# Antibody variants against a fungal cytochrome b5 heme-binding domain-containing protein

The target is a fungal cytochrome b5 heme-binding domain-containing protein: MSGKFMPKTPVQLDPPKDDPISKEELKKCDGVQSDKIFIGIKGTVFDVSLNQNAYGVGKGYHALVGRDASRALGKSSLKPVDTDYAVSADYSVLNEKELKVLDDWFTFFSNRYNVVGKVVD

The starting antibody Fv is: VH: QVQLQQSGPRLVRPSQTLSLTCAISGDSDDDLFIYYSWIRQSPSRGLEWLGRTRVNPKISNKYAVSVESRITVNPDTSRNQFTLQLNSVTPEDTALYYCARGVLVKGEEGANFYWGQGTLVTVSS VL: QSALTQPASVSGSPGQSITISCTGTSSEFGDEDYLHWYQQHPDKAPKVLLYEVSKRPSGVSSRFSGSKSGNTASLTISGLQAEDQADYHCQSLASNDEEVFGGGTKLTVL

The two are predicted to dock like this:
């Protein structure tokens, strides 16, 4: 079995943090209201701030920032119906295949970005 | 800027395996919904999609049903390249072979924006 | 695998408008937004002309426009120029996740 969970260039990661982060705090970390850019996946919060080219304002993946984007990642979708703040965290709608995709994205982000906390509400 | 450079033999005998390589430069590790494709072109069939590989988050391949039993696409992330292997070739596999890079995600269009230079492969005795 | 249906050839004079059609089955047009057009000059790789039915990449003239109604997509080239003489290919994503090209259209500028 092979896959690309590991980045091409090794990344030095900090030990994961479990600081509580509210949904309101997370929403502010969108690269506009704060210099920080955060993405949640399955309740875990990743700091993607160093990747402005992908996640910065006006960039292709900005629809994922400031929220738990588990639904969007599992469905491989950037459509508003999957990224809207009201639904983005709710991955209970994913089927078994889509859940495996979400888990693979979790591993992908875990190998590239620091974990800065957990979403608590 | 992303560039795709193809290499591989131009003549293959019937019943053998056609193998081509596509080397990628100028790409980013952070591109999420990227896929790489093999597409061939012949006068009789035009452009024909053979298959694609997606390496993020995990390697995932899809092949055209018409070649599914004979094709393998192998990404080599350490060498930043991917290969086409097409087994048991016949003269009908003679074509101009292209590799390409695109995006495949709902809500953001995927098109093959980057193409290799093409490799004309002849299958004959 | 079958190809999307395009006319084999179309011709026009400089300054005219022409339209190239691309027709498939409902299953061949499985993704509503995945409909692309490529321009290919002789001995060159295809180049994206339009993506997601009607969107133009940077550098593509507004003379090129696209639309889709039901299972037929259309590429329209207005103000036809000699440089537009090329092959044009449509592409869709089928409901089984296979990518499908059209048979191609040779545009001749007279």
């Amino acid at each position: 079995m092979s896959g690309k969970f590991m980045p091409k260039t090794p990344v030095q990661l900090d030990p994961p943090k479990d600081d509580p982060i509210s949904k309101e705090e997370l929403k502010k970390c969108d690269g506009v209201q704060s210099d920080k850019i955060f993405i949640g996946i399955k309740g875990t919060v990743f700091d993607v701030s160093l990747n402005q080219n992908a996640y910065g304002v006006g960039k292709g993946y900005h629809a994922l920032v400031g929220r738990d984007a588990s639904r969007a990642l599992g469905k491989s979708s950037l459509k508003p119906v999957d990224t809207d703040y009201a639904v983005s965290a709710d991955y209970s709608v994913l089927n078994e295949k889509e859940l495996k995709v979400l888990d693979d994205w979790f591993t992908f982000f875990s190998n590239r970005y620091n974990v800065v906390g957990k979403v608590v509400d | 800027q992303v560039q795709l450079q193809q290499s591989g033999p131009r003549l293959v005998r019937p019943s053998q395996t056609l193998s081509l390589t596509c080397a990628i430069s100028g790409d980013s590790d952070d591109d999420l919904f990227i896929y790489y494709s093999w597409i061939r072109q012949s006068p009789s069939r035009g452009l024909e999609w053979l298959g694609r590989t997606r390496v993020n988050p995990k390697i995932s391949n899809k092949y055209a049903v018409s070649v599914e039993s004979r094709i393998t696409v192998n990404p080599d992330t350490s060498r930043n390249q991917f290969t086409l292997q097409l087994n048991s070739v016949t003269p009908e596999d003679t074509a101009l072979y292209y590799c390409a890079r695109g995006v495949l995600v709902k809500g953001e269009e995927g098109a093959n924006f980057y193409w290799g230079q093409g490799t004309l492969v002849t299958v004959s005795s | 695998q079958s190809a999307l249906t395009q006319p084999a050839s179309v011709s026009g004079s400089p300054g005219q408008s022409i339209t190239i059609s691309c027709t498939g089955t409902s299953s061949e047009f499985g993704d509503e937004d995945y409909l692309h057009w490529y321009q290919q000059h002789p001995d060159k790789a295809p180049k994206v002309l339009l993506y997601e039915v009607s969107k133009r990449p940077s550098g593509v003239s507004s003379r090129f426009s696209g639309s889709k109604s039901g299972n037929t997509a259309s590429l329209t080239i207005s103000g036809l120029q000699a440089e537009d003489q090329a092959d044009y290919h449509c592409q869709s994503l089928a409901s089984n996740d296979e990518e499908v090209f059209g048979g191609g259209t040779k545009l001749t500028v007279l």

All structures and binding effects here are computed predictions, and none has been measured.

## Heavy CDR1 and CDR3 around target Tyr61 and Leu78

Step 1 is heavy F33T/V55W (numbering runs sequentially along each chain), which is predicted to lower affinity. Heavy Phe33 rests against target Tyr61, Ser76, Leu78 and Trp105. Threonine hydrogen-bonds to target Tyr61 but gives up that packing, and neighboring heavy Leu32 loses target Phe108. Heavy Trp55 touches target Lys4, just as valine does. Losing the phenyl ring is the likelier cause, though the two changes are not separated. The starting design remains the current lead.

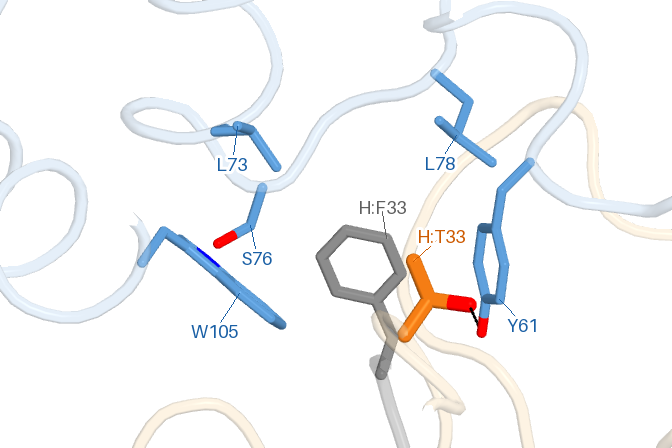
Heavy F33T beside target Tyr61, Ser76, Leu78 and Trp105, with the old side chain gray, the new one orange and target residues blue. Each close-up shows one of several predicted models, with close polar atoms joined by dashes; only those that persist from model to model count as bonds in the text.

Step 2, heavy E108Q/N112F, performs better than the current lead in the predictions. Heavy Glu108 only grazes target Leu78, whereas glutamine packs against it and hydrogen-bonds to the backbone of target Gly60. A neutral amide may be easier to settle beside a leucine than a charged carboxylate is. Heavy position 112 has no lasting target contact as either asparagine or phenylalanine, but an indirect contribution remains possible. Both changes are carried forward.

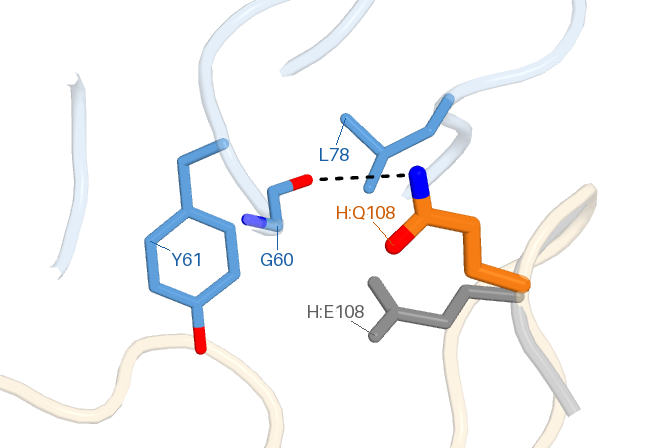
Heavy E108Q with target Gly60, Tyr61 and Leu78.

## Light CDR1 and heavy CDR3 along the target's Ser76 to Lys79 loop

Step 3 is light D33G, and my one-word summary of the prediction is "worse". Light Asp33 forms a salt bridge with target Lys79, while glycine makes no stable contact. Elsewhere, target Phe5 trades heavy Lys58 for heavy Val55 and Thr77. The missing charge pair is the simplest explanation, and the aspartate stays.

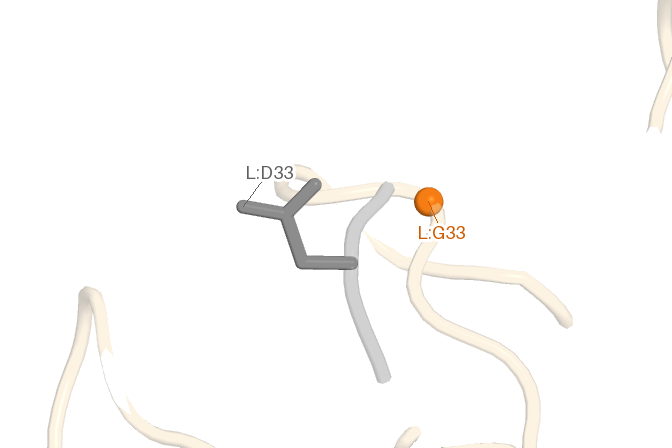
Light D33G, with the old binder overlaid on the new pose and no target residue near enough to draw.

If heavy D31G/V105I is made, as in step 4, binding is expected to be far poorer. Heavy Val105 lies against target Ser76, Ser77 and Leu78, but isoleucine holds none of these contacts. Heavy position 31 only brushes target Tyr61 before and after. The larger branched side chain may fit this loop badly, or glycine may loosen heavy CDR1. Neither change is kept.

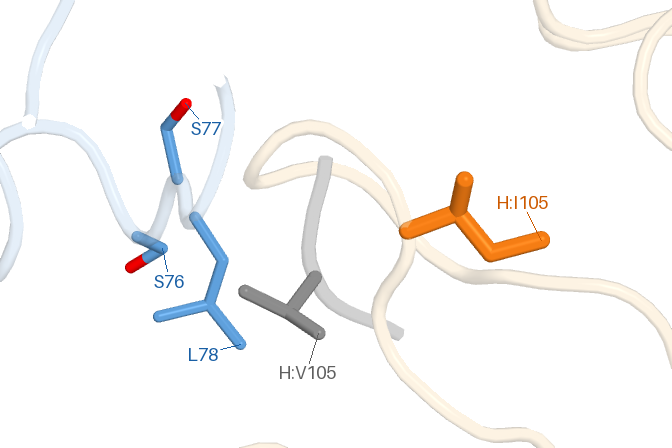
Heavy V105I with target Ser76, Ser77 and Leu78.

## Heavy CDR1 and CDR2 at the target's Trp105 helix and N-terminus

Step 5, heavy P57M/I59Q, is predicted to lower affinity sharply. Heavy Pro57 sits on target Asp104, Trp105 and Phe108. Methionine keeps the first two but exchanges Phe108 for target Phe5, while heavy Asn56 loses both target Trp105 and Phe108. Heavy Ile59 hardly reaches target Lys4, whereas glutamine packs against target Lys100 and hydrogen-bonds to target Asp104. Those additions apparently cannot offset the disturbed aromatic contacts, and the current lead stands.

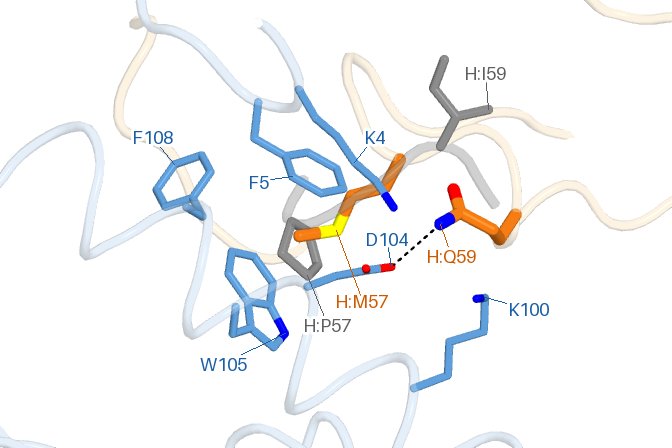
Heavy P57M/I59Q with target Phe5, Lys100, Asp104, Trp105 and Phe108, the old binder overlaid on the new pose.

In step 6, heavy D30N/N56L is computed to perform worse than the current lead. Heavy position 30 stays at the fringe, near target Asn51 and Tyr61, as either acid or amide. Heavy Asn56 contacts target Trp105 and Phe108, while leucine contacts target Phe5 and Phe108. Heavy Leu32 also loses target Phe108, and heavy Phe33 loses target Leu78. My reading is that added hydrophobicity is of little use when the surrounding packing suffers, though either change could be responsible. Both are dropped.

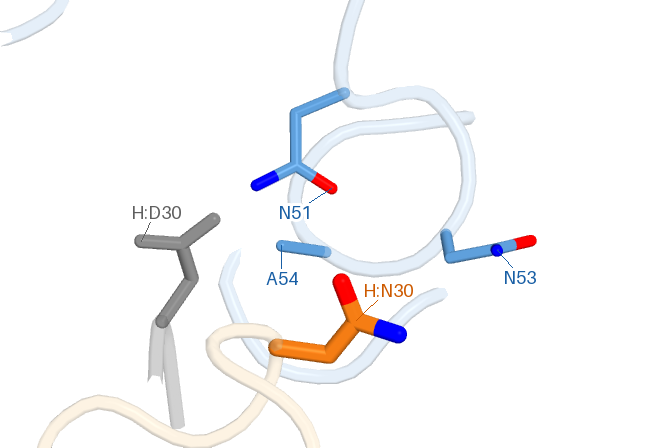
Heavy D30N with target Asn51, Asn53 and Ala54, the old binder overlaid on the new pose.

Step 7 is heavy D29Q/P57W, and I'd sum up its prediction as much worse. Heavy Gln29 keeps the aspartate's packing and backbone hydrogen bond with target Lys8, but cannot form its salt bridge. Heavy Trp57 keeps target Trp105 and Phe108 and swaps target Asp104 for Phe5. New contacts appear, including heavy Arg54 on target Trp105, yet heavy Asn56 again loses both aromatic partners. The lost charge and the added bulk may both contribute, and neither change is kept.

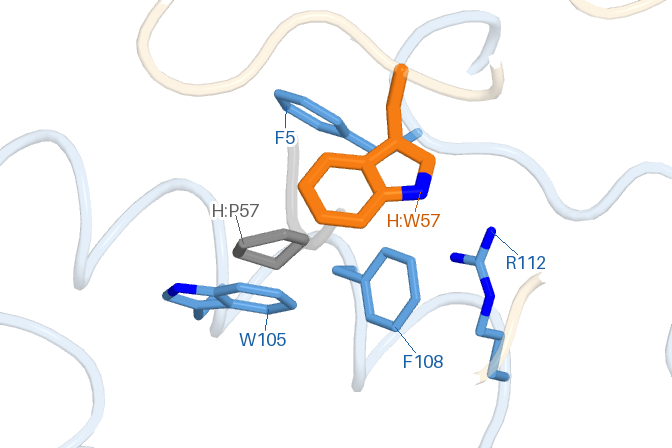
Heavy P57W with target Phe5, Trp105, Phe108 and Arg112, the old binder overlaid on the new pose.

With heavy D29Y/I59E, step 8, binding is expected to be much poorer. Heavy Tyr29 gives up the aspartate's whole hold on target Lys8 and lies against target Phe5. Heavy position 59 goes from grazing target Lys4 to grazing target Val101, and heavy Pro57 loses target Phe108. The new aromatic contact seems a poor trade for a charge pair, although the glutamate may hurt too. The current lead is unchanged.

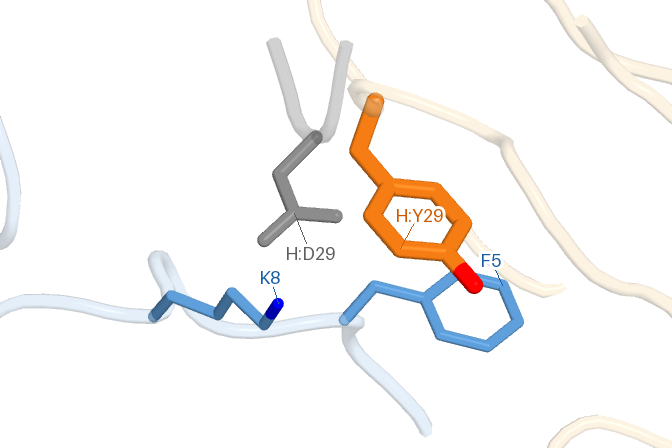
Heavy D29Y with target Phe5 and Lys8.

Step 9, heavy D29E/I59E, is modelled as strongly affinity-lowering. Heavy Glu29 packs against target Pro7 and Lys8, keeps the hydrogen bond to the Lys8 backbone, and bonds through its own backbone to target Arg112. The salt bridge is absent despite the preserved charge, which suggests that side-chain length matters. Heavy Glu59 now rests on target Val101, while heavy Asn56 loses target Trp105 and heavy Pro57 loses target Phe108. Since this step and the previous one share I59E, heavy position 29 cannot be singled out for blame. Both changes are dropped.

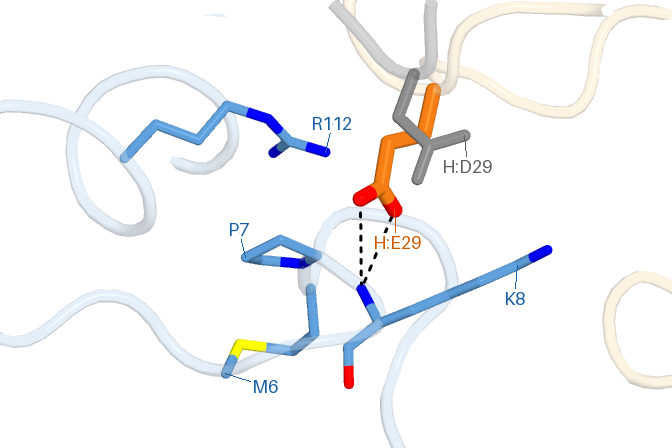
Heavy D29E with target Met6, Pro7, Lys8 and Arg112.

Step 10 is heavy P57M alone, and its predicted performance is far below the current lead's. Methionine keeps the proline's partners, target Asp104, Trp105 and Phe108, and even adds target Phe5. However, heavy Asn56 comes away from target Trp105 and Phe108, as it does with each replacement of this proline. Proline restricts the backbone, so I infer that it shapes the loop and positions its neighbor. It stays.

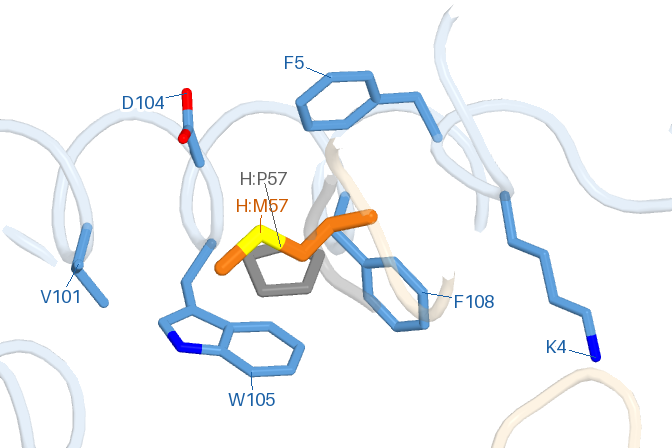
Heavy P57M with target Phe5, Asp104, Trp105 and Phe108.

## Heavy CDR3 between the target's Tyr61 and Leu78 loops

Step 11 is heavy V105K, and in a word the prediction is "better". Valine lies on target Ser76, Ser77 and Leu78, whereas lysine packs against target Gly60 and Tyr61. Heavy Lys106 releases its backbone hydrogen bonds to target Ser76 and Leu78. Meanwhile, heavy Leu32 gains target Phe109, the heavy Phe33 backbone bonds to target Tyr61, and heavy Arg54 bonds to target Ser76. The new lysine shows no salt bridge, so the benefit may come from its long, flexible chain letting the loop settle differently. This change joins the current lead.

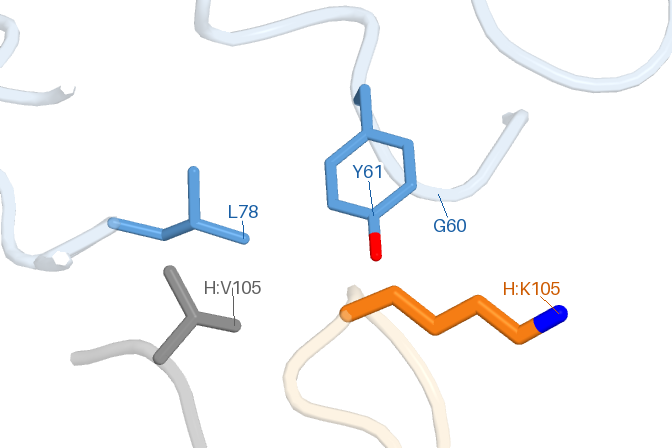
Heavy V105K with target Gly60, Tyr61 and Leu78, the old binder overlaid on the new pose.

If heavy K58T/K105G is made, as in step 12, predicted binding is poorer. Heavy Thr58 retains the lysine's contacts with target Phe5 and Asp104 and adds a hydrogen bond to the latter. Heavy Gly105 only skims target Gly60, Tyr61 and Leu78, and heavy Lys106 loses the backbone hydrogen bond it makes to target Gly60 in the current lead. Removing the side chain at heavy position 105 looks like the main cost, though it is not tested alone. Both lysines stay.

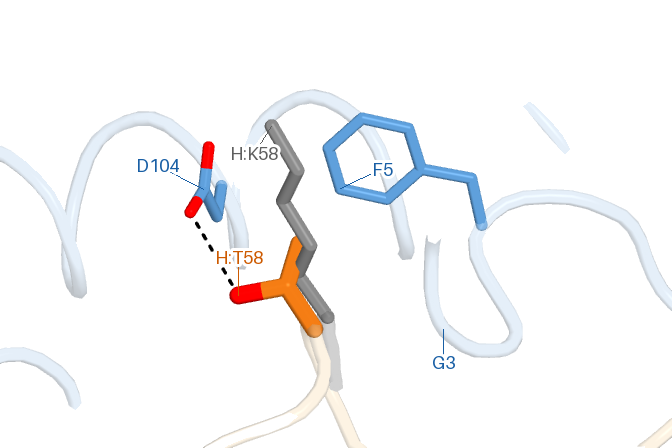
Heavy K58T with target Gly3, Phe5 and Asp104.

Step 13, heavy K105Y, is predicted to reduce affinity greatly. Tyrosine keeps the lysine's contact with target Gly60 but not with target Tyr61. Backbone hydrogen bonds disappear on both sides, from heavy Leu104 to target Tyr61 and from heavy Lys106 to target Gly60. A rigid ring probably keeps the surrounding backbone from seating as it does with lysine, which is retained.

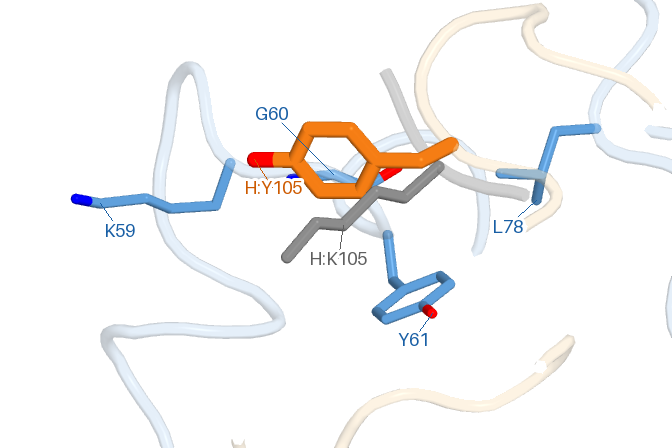
Heavy K105Y with target Lys59, Gly60, Tyr61 and Leu78.

## Heavy CDR1 at target Lys8

In step 14, heavy D27Y is computed to perform on par with the current lead. The aspartate's salt bridge to target Lys8 gives way to a hydrogen bond and packing from tyrosine. Heavy Asp29 picks up a salt bridge to the same lysine, which may compensate. The change is not carried forward.

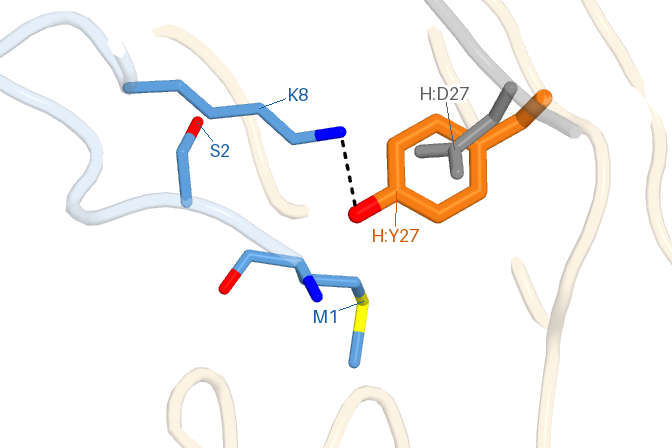
Heavy D27Y with target Met1, Ser2 and Lys8.

## The whole interface

The highest-ranked design carries heavy V105K/E108Q/N112F. It is predicted to bind far better than the start, with a confidently modelled interface: VH: QVQLQQSGPRLVRPSQTLSLTCAISGDSDDDLFIYYSWIRQSPSRGLEWLGRTRVNPKISNKYAVSVESRITVNPDTSRNQFTLQLNSVTPEDTALYYCARGVLKKGQEGAFFYWGQGTLVTVSS VL: QSALTQPASVSGSPGQSITISCTGTSSEFGDEDYLHWYQQHPDKAPKVLLYEVSKRPSGVSSRFSGSKSGNTASLTISGLQAEDQADYHCQSLASNDEEVFGGGTKLTVL

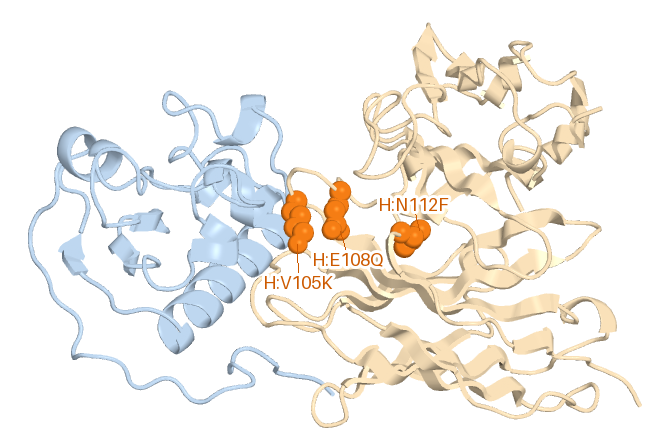
The final complex, with the target pale blue, the binder pale orange and the side chains that differ from the start as orange spheres.

The predictions favor a hydrophobic center, with heavy Leu32 and Phe33 covering target Tyr61, Trp105 and nearby nonpolar residues. Beside them, a compact heavy Asn56 and a rigid Pro57 lie against target Trp105 and Phe108. In heavy CDR3, they favor a flexible lysine at 105, flanked by backbone hydrogen bonds to target Gly60 and Tyr61, along with Gln108 and Phe112 as a pair. At the edges, acids meet target lysines: light Asp31 and Asp33 pair with Lys79, and heavy Asp27 and Asp29 sit at Lys8, with tyrosine tolerated at heavy 27.

The clearest changes to avoid are methionine at heavy 57, tyrosine at heavy 105 and glycine at light 33. Paired changes also caution against shrinking heavy Phe33 or replacing heavy Asp29. Across these predictions, an added contact is worth judging by what happens to its neighbors.